Mutating a minibinder against a putative pterin-4-alpha-carbinolamine dehydratase

The target is a putative pterin-4-alpha-carbinolamine dehydratase from Dechloromonas aromatica.

Target sequence: MATSCNLADRQCTPCEGGIAPLENSVAAVMLDTLPGWTLDGQRLDKTYVFRNHYEAMAFVNAIAWVSHRENHHPELIVGYKDVRVRYWTHAIGGLSENDFICAAKLEKLLEI

Starting binder: GRRHERARVRVLGEEFVVDARLVARERLERDGRPYVLYTLRSRIRINDGDPDRYTLERERPVGAAPDQSESELIKSPFKPLVRAFNRMIDRLI

Predicted starting complex, target first:
Amino acid sequence: MATSCNLADRQCTPCEGGIAPLENSVAAVMLDTLPGWTLDGQRLDKTYVFRNHYEAMAFVNAIAWVSHRENHHPELIVGYKDVRVRYWTHAIGGLSENDFICAAKLEKLLEI
Amino acid sequence: GRRHERARVRVLGEEFVVDARLVARERLERDGRPYVLYTLRSRIRINDGDPDRYTLERERPVGAAPDQSESELIKSPFKPLVRAFNRMIDRLI
């Protein structure tokens, strides 16, 4: 879908609550655009595996850069050569477009 | 000990402050070999922004030499930060 191809170009917007989490059908459509991402409860989830520790940590640092620019932060679980990334929007207790936008930006980091 | 480390590094014109703290140490087996699993709580903050918080898991086989992956050939603007972070972790575990 054309909208899904543009997720990485979008900007996160403040989500201060008062809106409902994305409906499951909407989340499913957005999820289809993100290779390797899954829903784990109300969280968008992917584990990245790298060739070595250096590349995994470089990715963690790049994630921090994206989080800073978007003011939207994932939960990370960082192993020696793997990085598990989990997005959700605490203020609404579920998924927002921001979660999918940021996941798409992470995928774009790896297209280089 | 107190087991808390902090480093400050500039990357891409921004100031990264990273810290880590050892919160658990557990002896386990993998394929019959003993190793220690270290669990650390860590944060990355850029300038005065909100920190990213994460759990870092590192394992060391008992008696194993350190990994030499720091000789990586690929350039990255984050290389100084990764090196500082690795040195920080080595002091904690």
């Amino acid at each position: 879908m054309a909208t899904s191809c543009n997720l990485a170009d979008r900007q996160c917007t403040p989500c201060e609550g008062g809106i409902a989490p994305l409906e499951n059908s909407v989340a499913a459509v957005m999820l289809d655009t993100l290779p390797g991402w899954t829903l784990d409860g109300q969280r968008l989830d992917k584990t990245y595996v790298f060739r070595n520790h250096y590349e995994a940590m470089a990715f963690v640092n790049a994630i921090a850069w994206v989080s800073h620019r978007e003011n939207h932060h994932p939960e990370l679980i960082v192993g020696y050569k793997d990085v598990r990334v989990r997005y959700w929007t605490h203020a609404i207790g579920g998924l927002s477009e921001n979660d999918f936008i940021c996941a798409a930006k992470l995928e774009k980091l790896l297209e280089i | 000990g107190r087991r808390h480390e902090r480093a400050r590094v500039r990357v891409l014109g921004e100031e990264f402050v990273v810290d880590a703290r050892l919160v658990a140490r557990e002896r386990l087996e993998r394929d019959g070999r003993p190793y220690v699993l270290y669990t650390l709580r860590s944060r990355i903050r850029i300038n005065d922004g909100d920190p990213d918080r994460y759990t870092l898991e590192r394992e060391r086989p008992v008696g194993a030499a350190p990994d030499q992956s720091e000789s990586e050939l690929i350039k990255s603007p984050f290389k100084p930060l990764v090196r500082a972070f690795n040195r920080m972790i080595d002091r904690l575990i």

Every structure here, and every verdict on how a mutation affects binding, comes from computation rather than measurement.

1. What do the binder mutations I46→N and K79→V do together? They are predicted to diminish binding, so the starting design remains the running best. I46, on strand 3, lies against target W65 and H68, while K79, on the helix, rests on target Y54. The mutant cannot be placed reliably on the target. A polar asparagine may suit those rings poorly, but either mutation could be responsible.

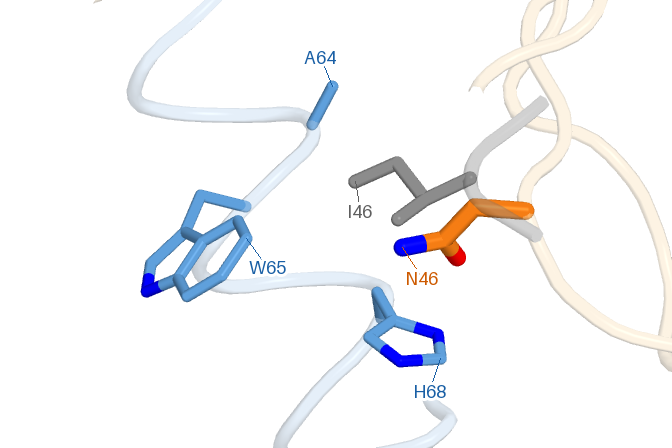
I46→N beside target A64, W65 and H68, with the old side chain in gray, the new one in orange and target residues in blue. Each close-up shows one of several predicted models, with close polar atoms joined by dashes; some don't hold up in repeat predictions, and the text doesn't count them.

2. How does a mutant with E72→M and N86→H fare? Predicted binding is about the same, and neither mutation is kept. Loop residue E72 loses a salt bridge to target R51, and helix residue N86 loses a hydrogen bond to target H53. Neither replacement finds a lasting partner. Relief of repulsion from target E55, along with new hydrogen bonds from the binder's loop to target Y54 and Y80, may offset the losses.

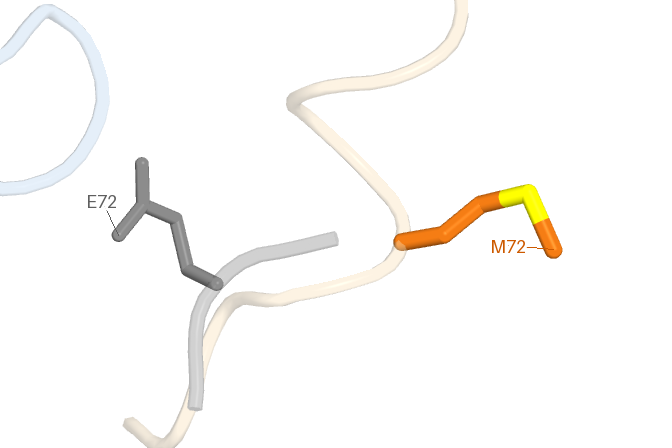
E72→M, with the old binder overlaid on the new pose and no target residue near enough to draw.

3. What follows from F16→N with V82→N? This mutant is predicted to bind worse and is set aside. F16, on strand 2, only grazes target N61 and W65, whereas V82, on the helix, nestles among target Y54, M57 and A58. No dependable pose emerges for the mutant. Burying an amide in that largely nonpolar patch is probably costly, though losing F16 could also matter.

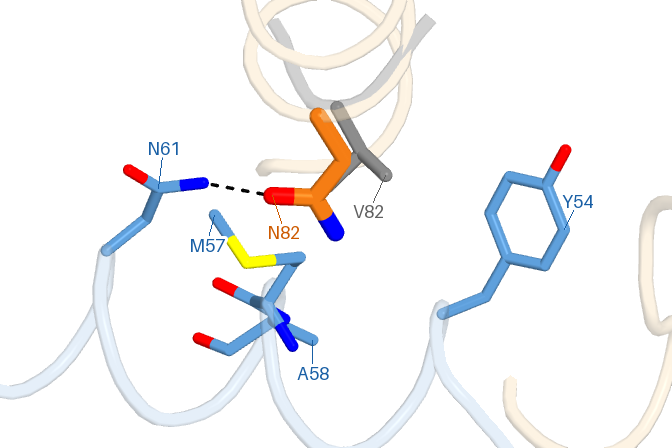
V82→N among target Y54, M57, A58 and N61.

4. What if the binder carries Y54→L and L81→T? Predicted binding is weaker, and the pair is dropped. Binder Y54, on strand 4, covers target V60, L76 and V78, and L81, on the helix, leans on target N61. Both replacements are smaller and may leave these surfaces poorly covered, but the mutant's placement is too uncertain to tell.

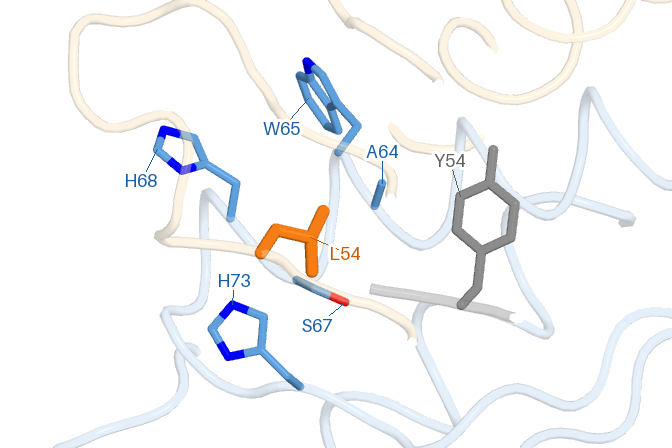
Binder Y54→L with target A64, W65, S67, H68 and H73, the old binder overlaid on the new pose.

5. What does R58→I do alone? It is predicted to be deleterious, so arginine stays. R58, on strand 4, lies against target Y80. A shorter, branched isoleucine may lack the reach or the polar tip useful here, although there is no trustworthy model of its contacts.

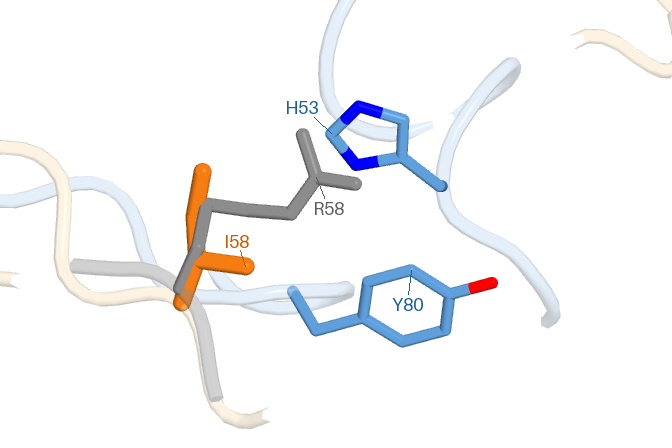
R58→I near target H53 and Y80.

6. How does R53→M, on the same strand, compare? It is predicted to be neutral and is not adopted. R53 merely brushes target P74 and L76, and methionine makes no persistent contact. The binder shifts, trading some contacts for others, which suggests that this side chain contributes little directly.

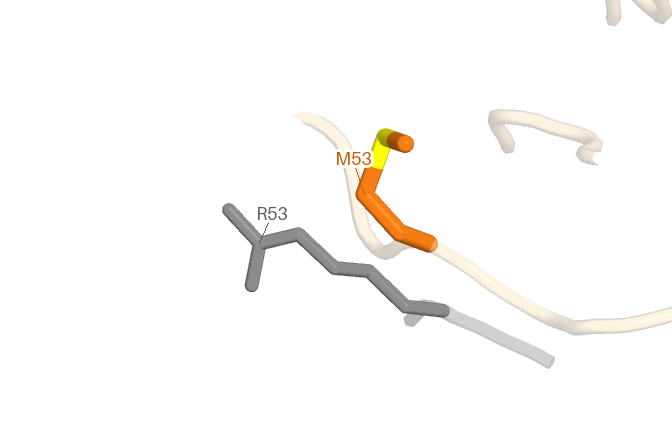
R53→M, with no target residue close enough to show.

7. What comes of D52→M with K79→A? The pair is predicted to boost binding and becomes the running best. On strand 4, D52 hydrogen-bonds to target S67 and H73. Methionine gives up those bonds and settles against target I63, A64, H73, P74 and L76. On the helix, alanine loses the lysine's contact with target Y54. A flexible hydrophobic chain filling a largely nonpolar pocket is the likeliest explanation, though neither mutation is tested alone.

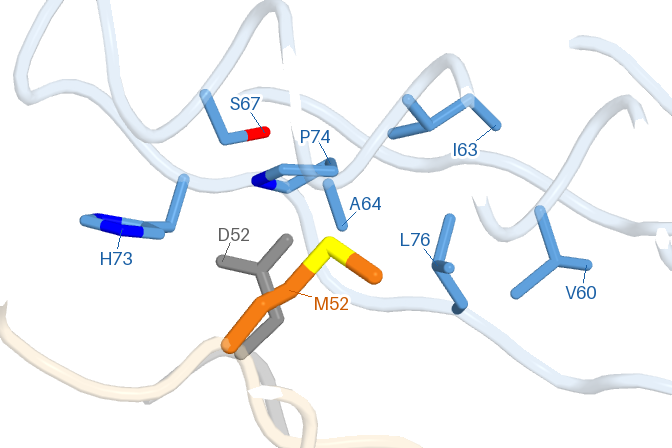
D52→M among target V60, I63, A64, S67, H73, P74 and L76.

8. What is the effect of M52→G with N86→F? Predicted binding is weaker, and the running best stands. Glycine vacates the pocket, keeping only a faint touch on target H73. On the helix, phenylalanine swaps a hydrogen bond to target H53 for packing against target H53 and Y54. The emptied pocket plausibly outweighs any gain, but the two effects cannot be separated.

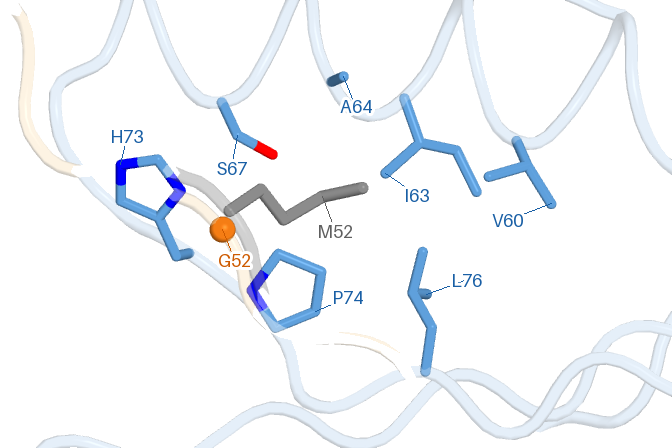
M52→G with target V60, I63, A64, S67, H73, P74 and L76.

9. How do the loop mutations E70→D and I93→V perform? They are predicted to diminish binding and are discarded. In the running best, E70 packs against and hydrogen-bonds to target Y54 and Y80. The shorter aspartate instead makes a backbone hydrogen bond to target N52. Binder residue 93 has no stable contact in either form, so the lost reach at position 70 is the more likely cause.

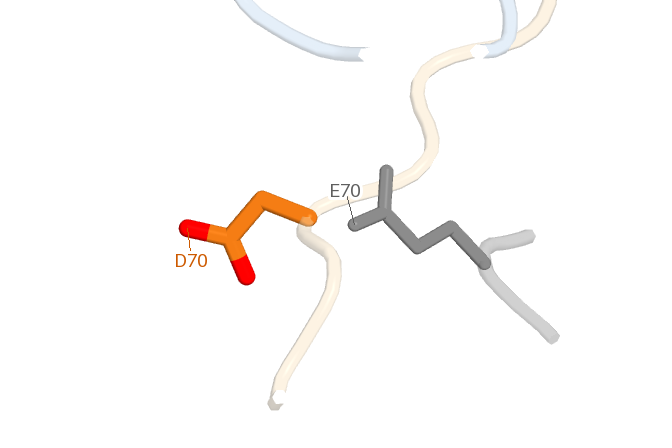
E70→D, with the old binder superimposed on the new pose and no target residue within drawing range.

10. What happens when E57→R reverses a charge on strand 4? Predicted binding is essentially unchanged, and the running best stays. Packing against target I77 is lost, but the backbone hydrogen bond to target V78 survives. Strand pairing uses main-chain atoms, which may explain why either charge is tolerated.

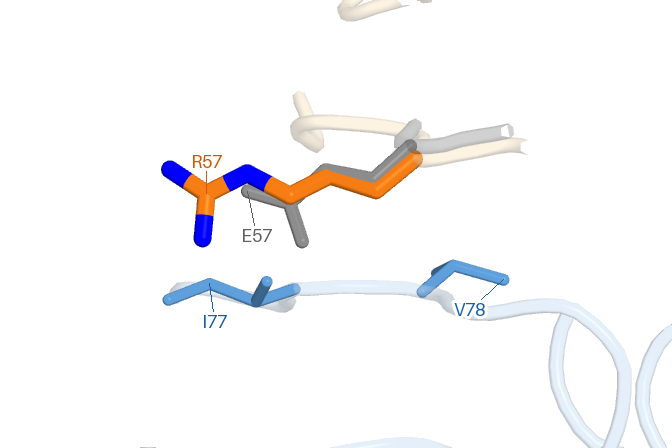
E57→R beside target I77 and V78.

11. What does Y54→F do for the binder? It is predicted to be beneficial and is carried forward. Phenylalanine covers the same target residues as tyrosine: V60, L76 and V78. Nearby, binder L56 gains contact with target M57, and binder D50 gains a backbone hydrogen bond to target H73. The patch seems to prefer a ring with no hydroxyl to bury, a reading that also fits the leucine in mutant 4.

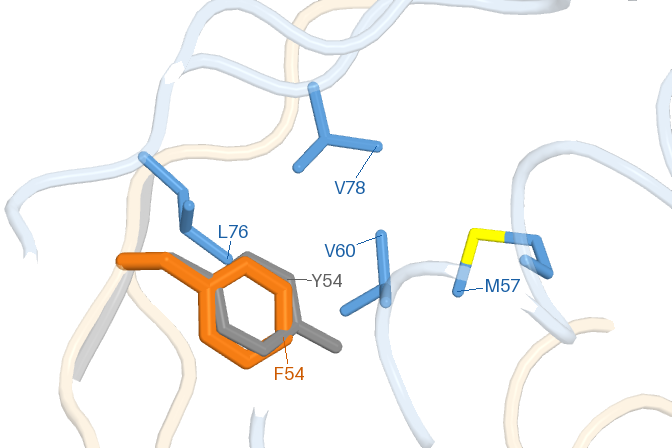
Binder Y54→F against target M57, V60, L76 and V78.

12. How does E57→R fare alongside I74→P? Predicted binding is slightly stronger, and both join the running best. R57 retains the packing on target I77 and the backbone bond to target V78. Proline, like isoleucine, rests on target Y54, and its loop neighbor L73 now does too. Since E57→R alone was predicted to be neutral earlier, the small gain may come from proline stiffening the loop.

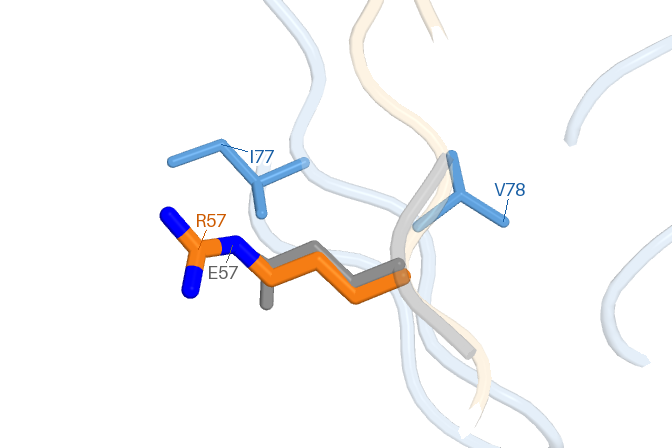
E57→R with target I77 and V78.

13. What results from M52→G with L73→V? The mutant is predicted to bind far worse and is rejected. In the loop, valine preserves the contact with target Y54, but glycine again abandons the pocket around target I63, A64 and L76. Glycine may also loosen strand 4. Both mutants containing it lose ground, which points to M52 as important, although each has a second mutation.

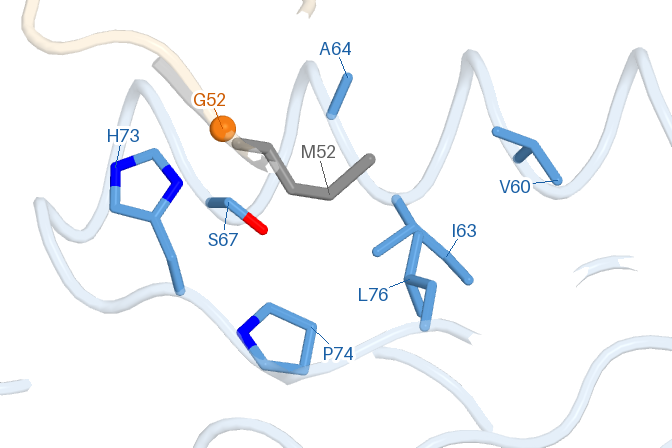
M52→G amid target V60, I63, A64, S67, H73, P74 and L76.

14. What about F85→Q on the helix? It is predicted to boost binding, giving a new running best. Glutamine keeps the phenylalanine's contact with target M57 and adds a hydrogen bond to target N61. The site pairs a nonpolar side chain with a polar one, so glutamine's methylene stem and amide tip probably match it better than a ring does.

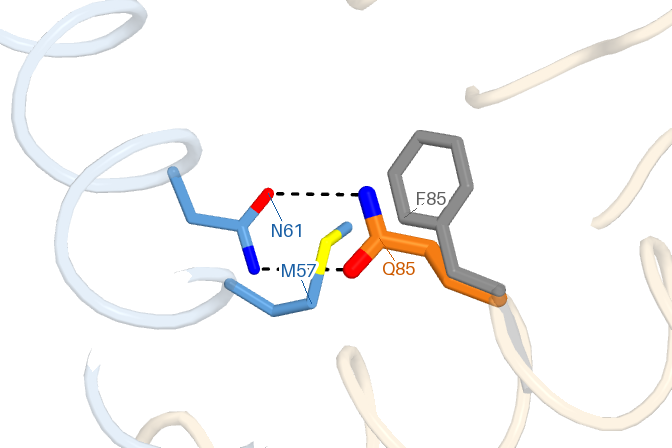
F85→Q beside target M57 and N61.

15. How does T55→L, on strand 4, affect the design? The mutation is predicted to be neutral, and threonine is retained. Both residues form the same main-chain hydrogen bonds with target L76 and V78. As at binder position 57, the backbone appears to do the work.

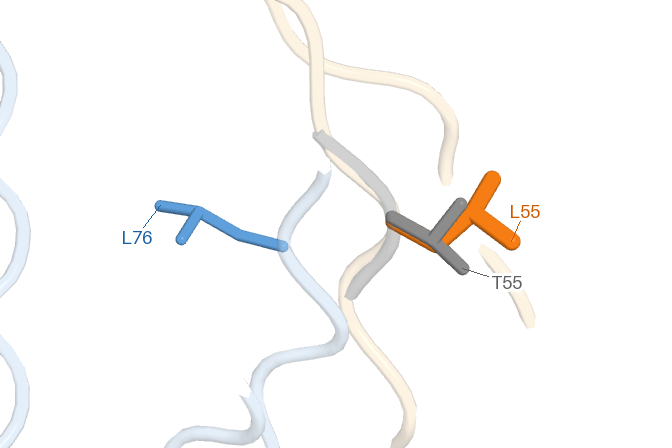
T55→L next to target L76.

16. What does R58→F bring? Predicted binding is slightly weaker, so it is not kept. In the running best, R58 hydrogen-bonds to the backbone of target V78 and G79. A phenylalanine side chain cannot make these bonds and lies against target Y80 instead, which may recover part of the loss.

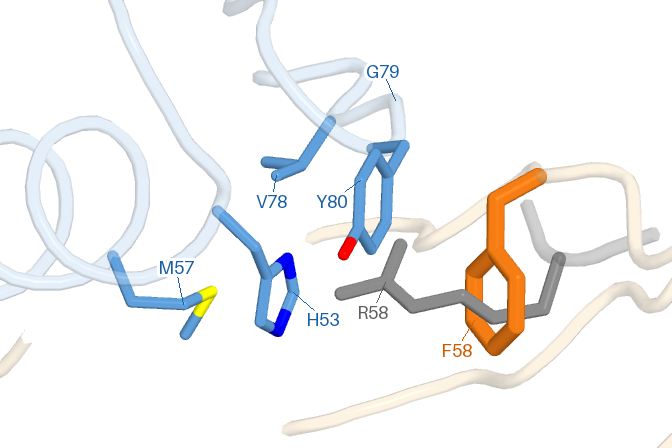
R58→F among target H53, M57, V78, G79 and Y80.

17. And R58→T? This mutant is predicted to bind worse, leaving the running best in place. Threonine loses the arginine's hydrogen bonds and scarcely reaches target Y80. Taken with isoleucine and phenylalanine, it suggests that the position needs reach, ideally ending in a hydrogen-bond donor.

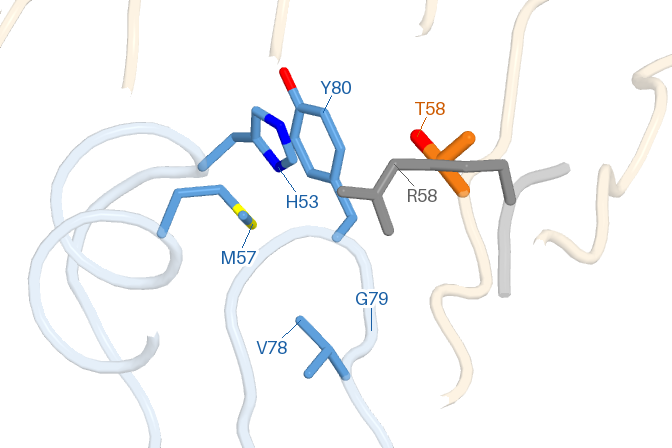
R58→T among target H53, M57, V78, G79 and Y80.

18. What is the outcome of I46→S on strand 3? It is predicted to be deleterious and is dropped. Isoleucine presses against target W65 and H68, whereas serine only skims H68. New contacts from binder N47 to that histidine apparently do not compensate. These rings seem to need a bulky nonpolar partner, consistent with the asparagine in mutant 1.

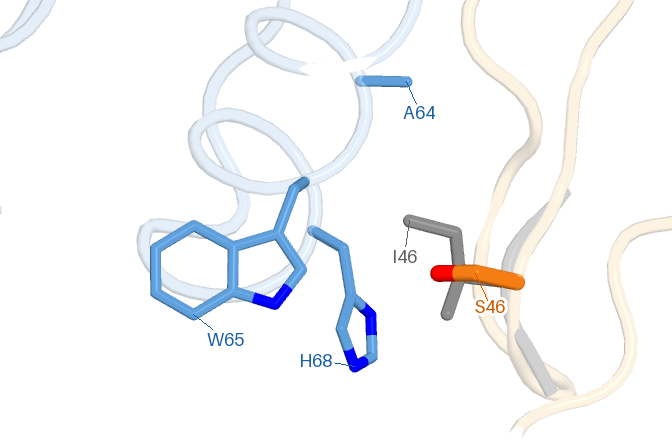
I46→S near target A64, W65 and H68.

19. How do I44→V and I46→P act together on strand 3? Predicted binding is far weaker, and neither is kept. Valine still meets target A64, as isoleucine did, while proline keeps target H68 but loses W65. Proline also lacks a backbone NH and may distort the strand, which could account for the size of the drop. A contribution from I44→V cannot be excluded.

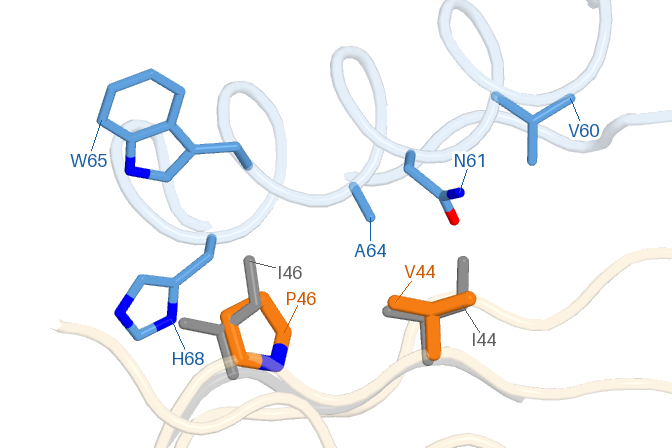
I46→P and I44→V with target V60, N61, A64, W65 and H68.

The best design overall is mutant 14, which carries D52→M, Y54→F, E57→R, I74→P, K79→A and F85→Q. It is predicted to bind far better than the start, and its interface is modelled with confidence.

Final binder: GRRHERARVRVLGEEFVVDARLVARERLERDGRPYVLYTLRSRIRINDGDPMRFTLRRERPVGAAPDQSESELPKSPFAPLVRAQNRMIDRLI

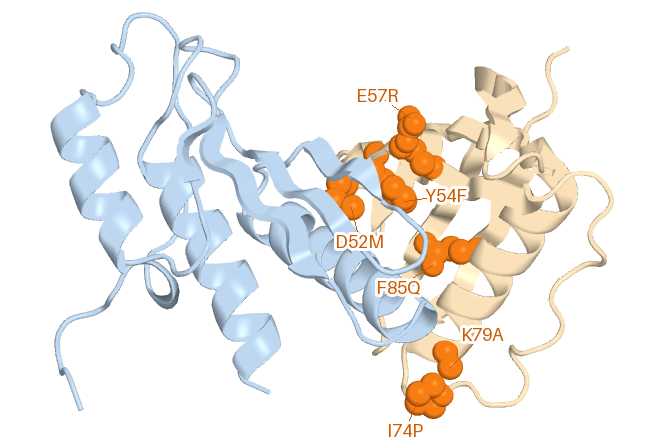
The whole final complex, with the target in pale blue, the binder in pale orange and side chains that differ from the start as orange spheres.

The predictions favor a binder that pairs strand 4 with the target's strand at L76 to V78 and fills the nonpolar surface beside it. That means a flexible hydrophobic methionine at binder position 52, phenylalanine at 54, and arginine at 58 to reach the target's backbone. Binder positions 55 and 57 bond through their main chain and tolerate the replacements tried.

Around this strand, the favored binder has a bulky nonpolar I46 against target W65 and H68, and a nonpolar V82 against target Y54 and M57. Its Q85 spans target M57 and N61, and its loop residues L73 and P74 rest on target Y54. The predictions argue against small polar residues or proline at binder position 46 and short, branched side chains at 58. On the evidence of paired mutations only, they also disfavor glycine at 52, leucine at 54, aspartate at 70 and asparagine at 82, and the same caution applies to the proline at 46.